Biochemist: Which surface of the target, a RidA family protein, does this nanobody cover?

The target sequence is: MSEITRIGGNHRMSNVVRFQNVLYLAGQVPDKADAPFADQTREVLGKVENVLNANGSRKENILSAQIFITDMRHFQTMNEVWDQWVPDGHAPARATVEARLASPGKLIEVCVIAAVAD

The starting nanobody is: QVQLVESGGGLVQAGGSLRLSCTASGRTFNLFAMAWFRQAPGKERDRVSAINVEDGRTWYHDSVKGRFTISRDNAKNTVYLQMNSLKPEDTAVYYCAAFVFDEDEDYSVPVYWGQGTQVTVSS

Predicted complex (target, then binder):
């Protein structure tokens, strides 16, 4: 049987779940809730990359990115940061929607599914 | 919460080797990975290598693959970076990092940093 591996987290949730060669990351939010949106976006993408690198993956192996922003007026700024970060030829499946997030000062959340880079 | 103590930096000639070490102490039960970053003068801090605490999986930046090896002593919460075939462009302050789950925020993965150790590679 294929084993489900749960890495990190608490009694309520796992930070990463691996099944077969796929990693399911918990949503990443910025720590700095009072930072400008572009800086929050850079922070969140960095946190995604940290978790991927720690689990045998890299940003080129992202399969799906679901992005939640609190205000669609940030969409162009989000894309400017994203375009500098995403590797040429490796853009993931992506969706961006407006949503109210769990913490009032956090403007972006990114949920990633990625392949393990063996 | 988590304290990182680095050692092993210094001056070495091109083609030489150094071994860095970093020990994590404090509340390490939420520690899931350790990593090395480096920052050259006038540059942003770059990712070098990472290792998963639970399964030992490793990652290397392309610029160091085949020359650097990250390893971990599970019993001591210590990671090592073996740096071989050093080049002048490897000159930087090397930082140990620990990635820790934040129990108070379900979505946060804070990074704890060491103070850094200087590696200088002379031609």

Structural biologist: It covers a target helix running from about G46 to N55, plus neighboring strands and loops. That surface mixes nonpolar residues such as I7, V51 and A54 with asparagines and charged side chains. The structures are models, and every effect on binding is a computed estimate, untested by experiment. Numbering is sequential along each chain and follows no antibody scheme.

Biochemist: Call the best design so far the incumbent, with each mutant built on it and compared with it. What does F101→S/V109→L in CDR3 do?

Structural biologist: It underperforms badly in silico, so the starting design stays. There, binder F101 rests against target G9 and N15, and binder V109 against target V51. The mutant has no reliable placement on the target. Losing the aromatic ring may be costly, but this pair doesn't separate the mutations.

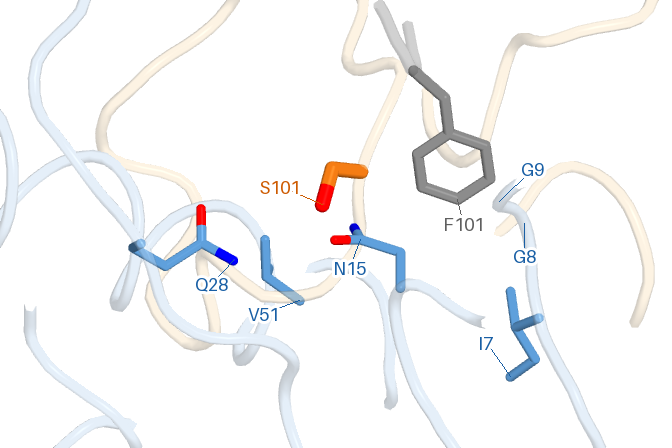
F101→S overlaid on the earlier pose, with the old side chain gray, the new one orange, and target residues including G9, N15 and V51 blue. These views use one predicted model apiece and draw its polar contacts as dashes; only those that persist from model to model count as bonds in the text.

Biochemist: And N52→Y/V111→S, in CDR2 and CDR3?

Structural biologist: That is predicted to impair binding severely and is dropped. Binder N52 hydrogen-bonds to target N55 and the backbone of A54, while binder V111 only grazes target N50. A tyrosine may be too bulky for the end of the helix, though there is no trustworthy pose from which to read new contacts.

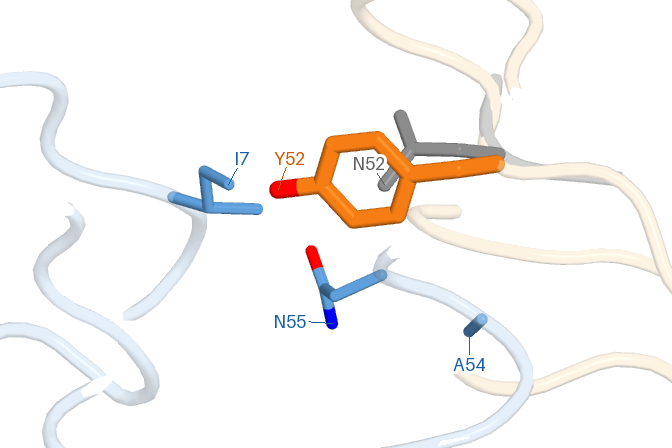
N52→Y overlaid on the earlier pose, beside target I7, A54 and N55.

Biochemist: What about V109→L/P110→K, both in CDR3?

Structural biologist: It scores above the starting design and becomes the incumbent. Where valine met only target V51, the longer leucine lies against K47, N50 and V51, and its backbone hydrogen-bonds to target Q28 and K47. Binder position 110 just brushes target D31 before and after. Better coverage of the helix could explain the gain, but so could a backbone freed from proline.

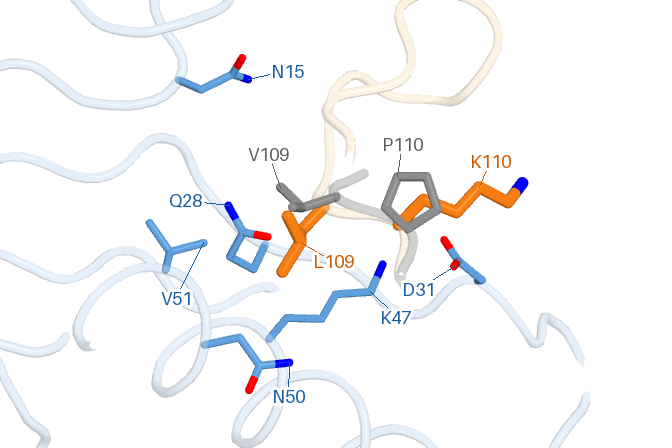
V109→L/P110→K with target Q28, D31, K47, N50 and V51.

Biochemist: How does F32→V/A33→Y in CDR1 fare?

Structural biologist: It is predicted to boost binding greatly, and both mutations are kept. Binder A33 hardly reached target A54, whereas tyrosine covers V51 and A54 and hydrogen-bonds to target N15 and N55. Its ring and hydroxyl seem well matched to a nonpolar patch edged with amides. Binder F32 lay against target I7, A54 and N55, while the smaller valine sits on G8, perhaps making room. The whole pose also shifts, so neither mutation can take sole credit.

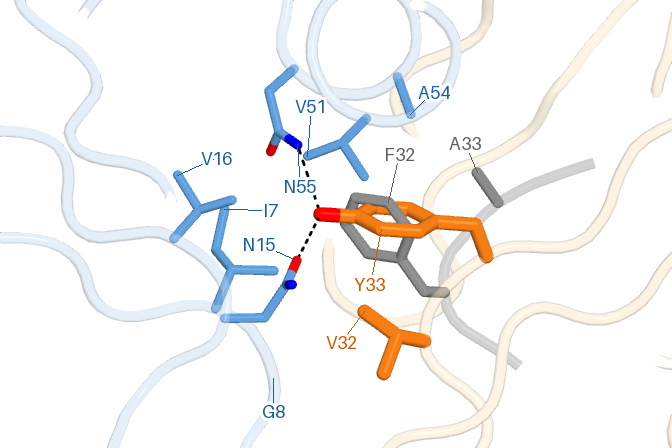
F32→V/A33→Y with target I7, G8, N15, V51, A54 and N55.

Biochemist: What happens with Y33→I/R57→K, in CDR1 and CDR2?

Structural biologist: The mutant scores below the incumbent and is set aside. Isoleucine still covers target V51 and A54, but its side chain cannot hydrogen-bond to N15 or N55. Binder K57 keeps arginine's contact with target N55, loses G56, and no longer sits near the like charge of target R18. Any electrostatic relief is probably outweighed by the lost contacts.

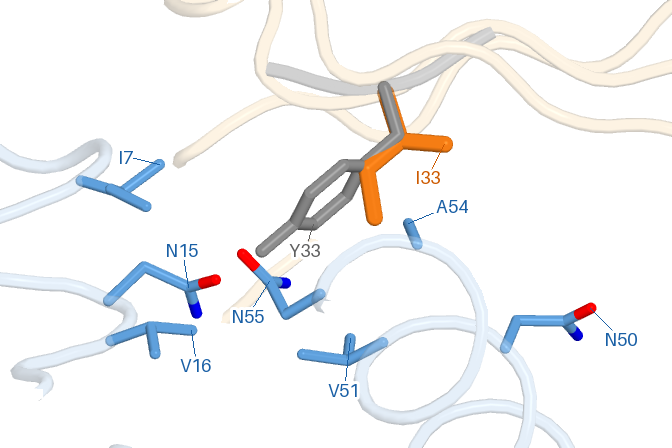
Y33→I with target N15, V51, A54 and N55.

Biochemist: And K110→H/V111→A in CDR3?

Structural biologist: It is predicted to diminish binding sharply, so the incumbent holds. Histidine gains packing and a hydrogen bond with target D31. Alanine keeps the backbone hydrogen bond that valine makes to D31 in the incumbent, but loses the packing against target K47. Binder N52 and R57 also lose their interactions with target N55. Those losses along the helix may matter more than the gain at D31.

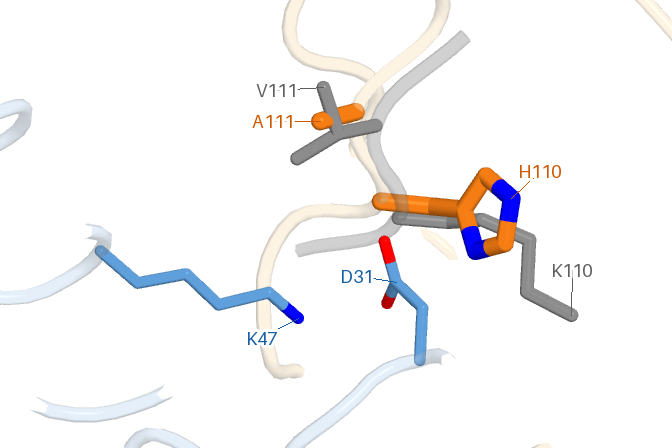
K110→H/V111→A with target D31 and K47.

Biochemist: What does Y33→L/V111→I give?

Structural biologist: It scores far below the incumbent, and neither mutation is kept. Isoleucine reproduces valine's contacts with target D31 and K47. Leucine, however, retains only target A54, giving up V51 and the hydrogen bonds to N15 and N55. Hydrogen bonds from binder R47 to target N50 and from binder E54 to the target G8 backbone also disappear. The contacts point toward the missing tyrosine, without isolating it.

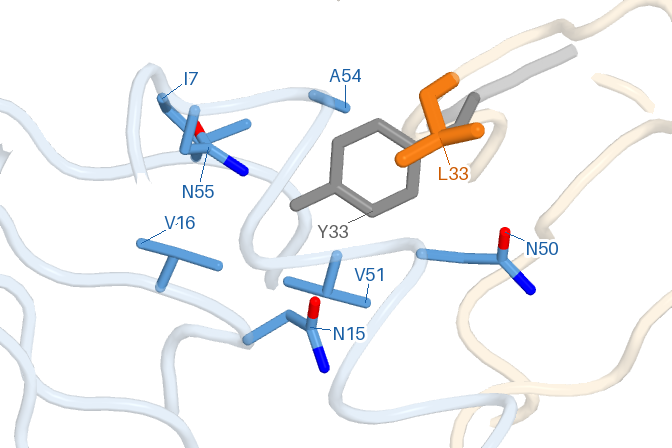
Y33→L with target N15, V51, A54 and N55.

Biochemist: How about L109→T/V111→H?

Structural biologist: In silico it underperforms by a wide margin and is discarded. Both positions keep their backbone hydrogen bonds. Threonine trades leucine's packing, now against target N15, for a hydrogen bond to target Q28, while histidine stays against target K47 and bonds to N50. Burying polar groups means stripping away their water, and these new bonds may not repay that cost.

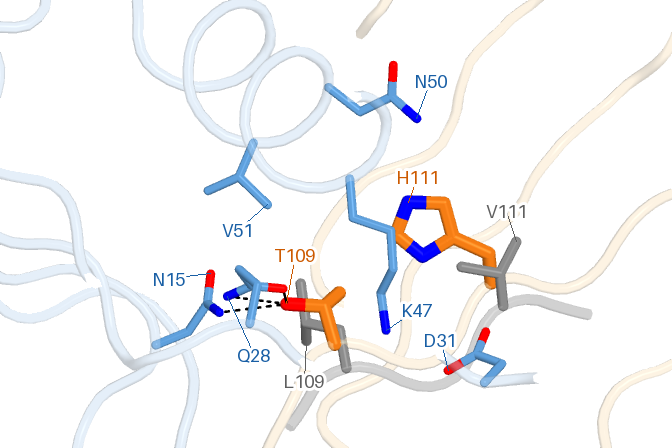
L109→T/V111→H with target N15, Q28, D31, K47 and N50.

Biochemist: And N52→Y/S108→G, in CDR2 and CDR3?

Structural biologist: This pair is predicted to impair binding heavily, leaving the incumbent in place. Binder N52 was hydrogen-bonded to target N55, and binder S108 only skimmed target V29. The mutant settles into no dependable pose. Both mutants carrying N52→Y behave this way, which casts suspicion on the tyrosine, although each has a companion mutation.

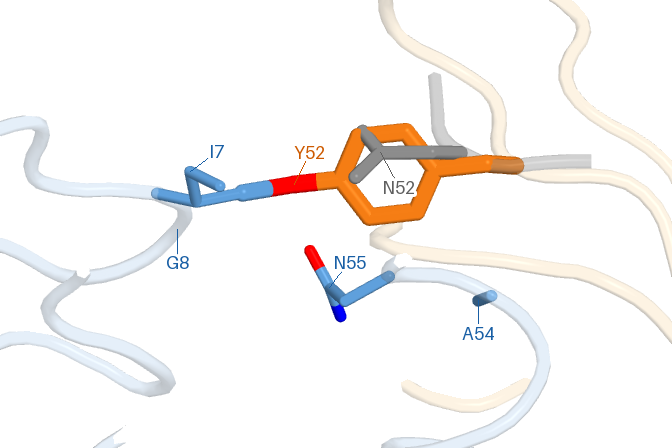
N52→Y with target I7, G8, A54 and N55.

Biochemist: What does D55→E do alone, in CDR2?

Structural biologist: It outperforms the incumbent in silico and replaces it. The aspartate scarcely reached target I7, while glutamate lies against I7 and forms a salt bridge with target R18. Since the charge is unchanged, the benefit most likely comes from the reach of the extra methylene group.

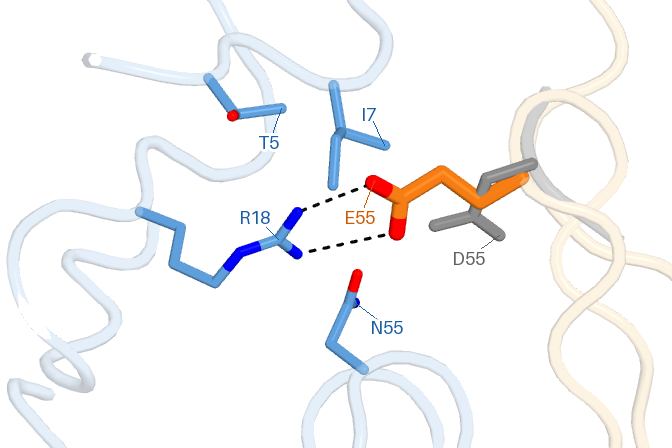
D55→E with target T5, I7, R18 and N55.

Biochemist: What about Y33→T/L109→Y?

Structural biologist: That mutant scores well below the incumbent, a large drop, and is not retained. Threonine touches only target A54, losing tyrosine's contacts with N15, V51 and N55. Binder Y109 leaves target N15 for Q28, K47 and V51 and adds a hydrogen bond to the K47 backbone, but binder V111 loses its packing against K47. A tyrosine at 109 apparently cannot compensate for removing the one at 33, and may crowd its neighbors.

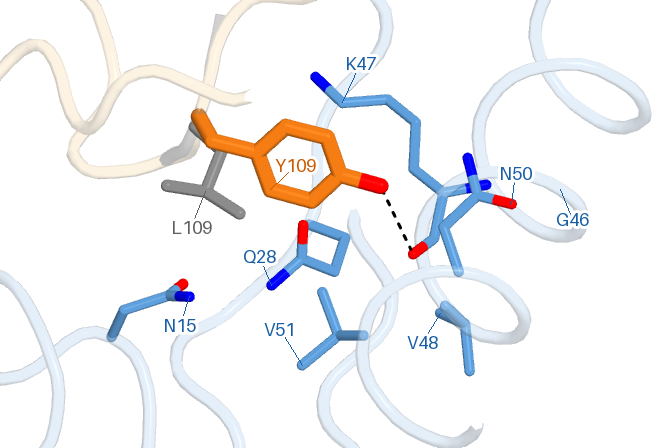
L109→Y with target N15, Q28, K47 and V51.

Biochemist: How does D102→Y/V111→H in CDR3 compare?

Structural biologist: It is predicted to diminish binding greatly, so the incumbent stands. Binder D102 had no lasting target contact, and tyrosine merely grazes target N10. Histidine keeps valine's contacts with target D31 and K47 and adds packing against N50. Some contacts shift elsewhere, but they don't explain so large a drop.

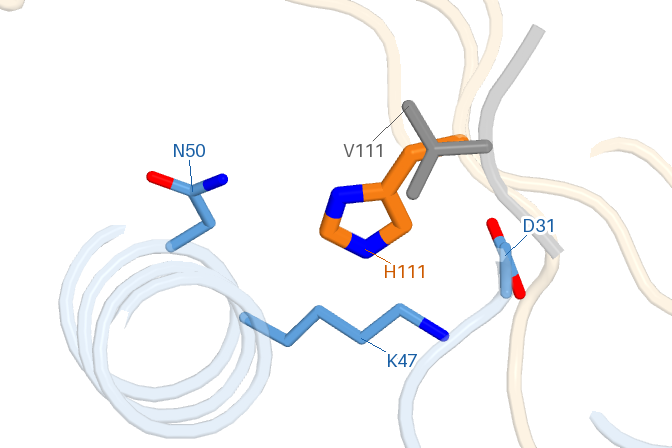
V111→H with target D31, K47 and N50.

Biochemist: And W59→Y/D102→G, in CDR2 and CDR3?

Structural biologist: This is predicted to improve binding and becomes the incumbent. Either ring at binder position 59 rests on target N53, and glycine only brushes target N10. Next door, binder F101 moves from target G9 and N10 onto S14 and N15. Glycine's flexibility might let the loop reseat that ring, though this pair alone cannot assign the credit.

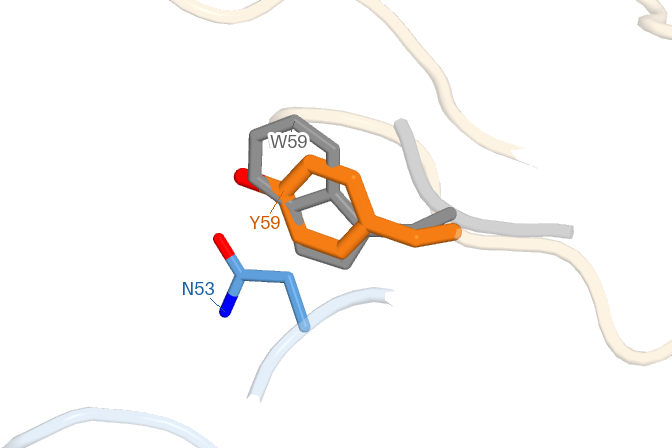
W59→Y with target N53.

Biochemist: What does the reversal Y59→W do?

Structural biologist: It scores about level with the incumbent, so Y59 stays. Tryptophan covers target N53 as tyrosine does. In the binder framework, R47 swaps a hydrogen bond from the target G46 backbone to N53, and F37 loses contact with target N50. Since the rings seem interchangeable, the preceding gain probably comes from D102→G.

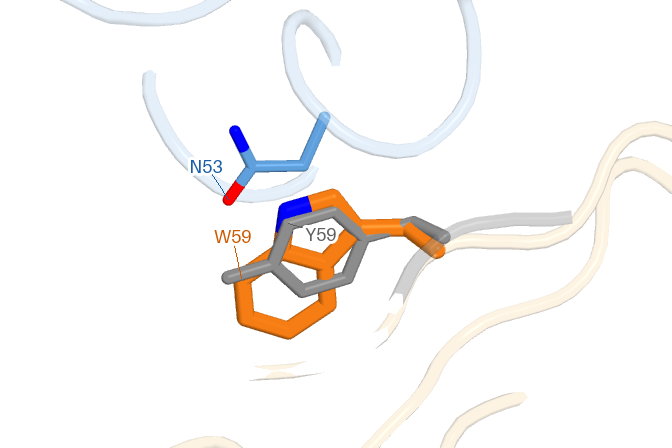
Y59→W with target N53.

Biochemist: What happens with D104→Y/Y107→L in CDR3?

Structural biologist: It underperforms severely in silico and is dropped. Binder Y107 lies against target R12 and M13 and hydrogen-bonds to R12, whereas leucine keeps only M13. Binder position 104 stays peripheral, grazing target K106 before and R12 after. Binder K110 also ends up near the like charge of target K106. Losing the hold on R12 and removing an acid near basic target residues could both contribute.

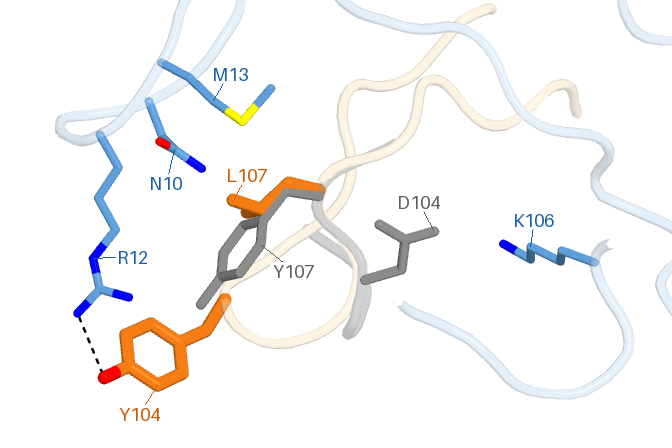
D104→Y/Y107→L with target N10, R12, M13 and K106.

Biochemist: Which design comes out best overall?

Structural biologist: The one carrying F32→V/A33→Y/D55→E/W59→Y/D102→G/V109→L/P110→K. It scores far above the starting nanobody, and its interface is predicted with confidence.

Its sequence is: QVQLVESGGGLVQAGGSLRLSCTASGRTFNLVYMAWFRQAPGKERDRVSAINVEEGRTYYHDSVKGRFTISRDNAKNTVYLQMNSLKPEDTAVYYCAAFVFGEDEDYSLKVYWGQGTQVTVSS

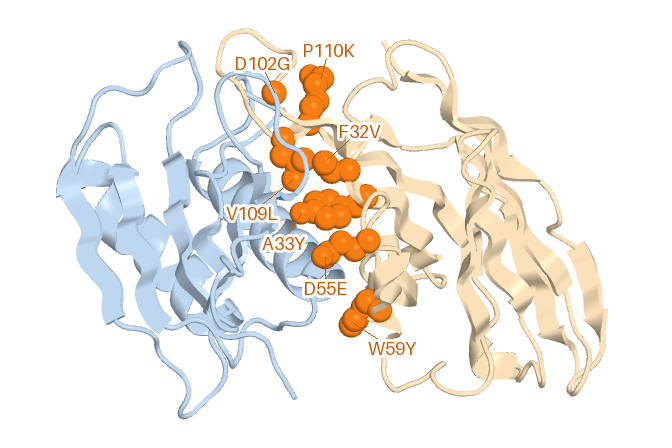
The whole final complex, with the target pale blue, the binder pale orange, and side chains that differ from the start as orange spheres.

Biochemist: So what does this target want from a binder?

Structural biologist: The predictions favor covering the helix's nonpolar patch while hydrogen-bonding to the surrounding asparagines. Binder Y33, paired with the small V32, does both. Around it, they favor binder N52 against target N55, either tyrosine or tryptophan at 59 over target N53, and a glutamate at 55 long enough to reach target R18. The binder's framework R47 forms a salt bridge with target E49, though no mutant tests its importance.

In CDR3, they favor F101 beside a flexible glycine at 102, Y107 against target R12 and M13, and L109, K110 and V111 along target K47 and D31, with nonpolar side chains at 109 and 111.

They argue against isoleucine, leucine or threonine at binder position 33, tyrosine at 52, removing the rings at 101 or 107, threonine or tyrosine at 109, and smaller or polar residues at 111. Those cautions come from paired mutations, so each is an inference. Extra hydrogen bonds are no guarantee of better predicted binding here, especially when existing packing is lost along the way.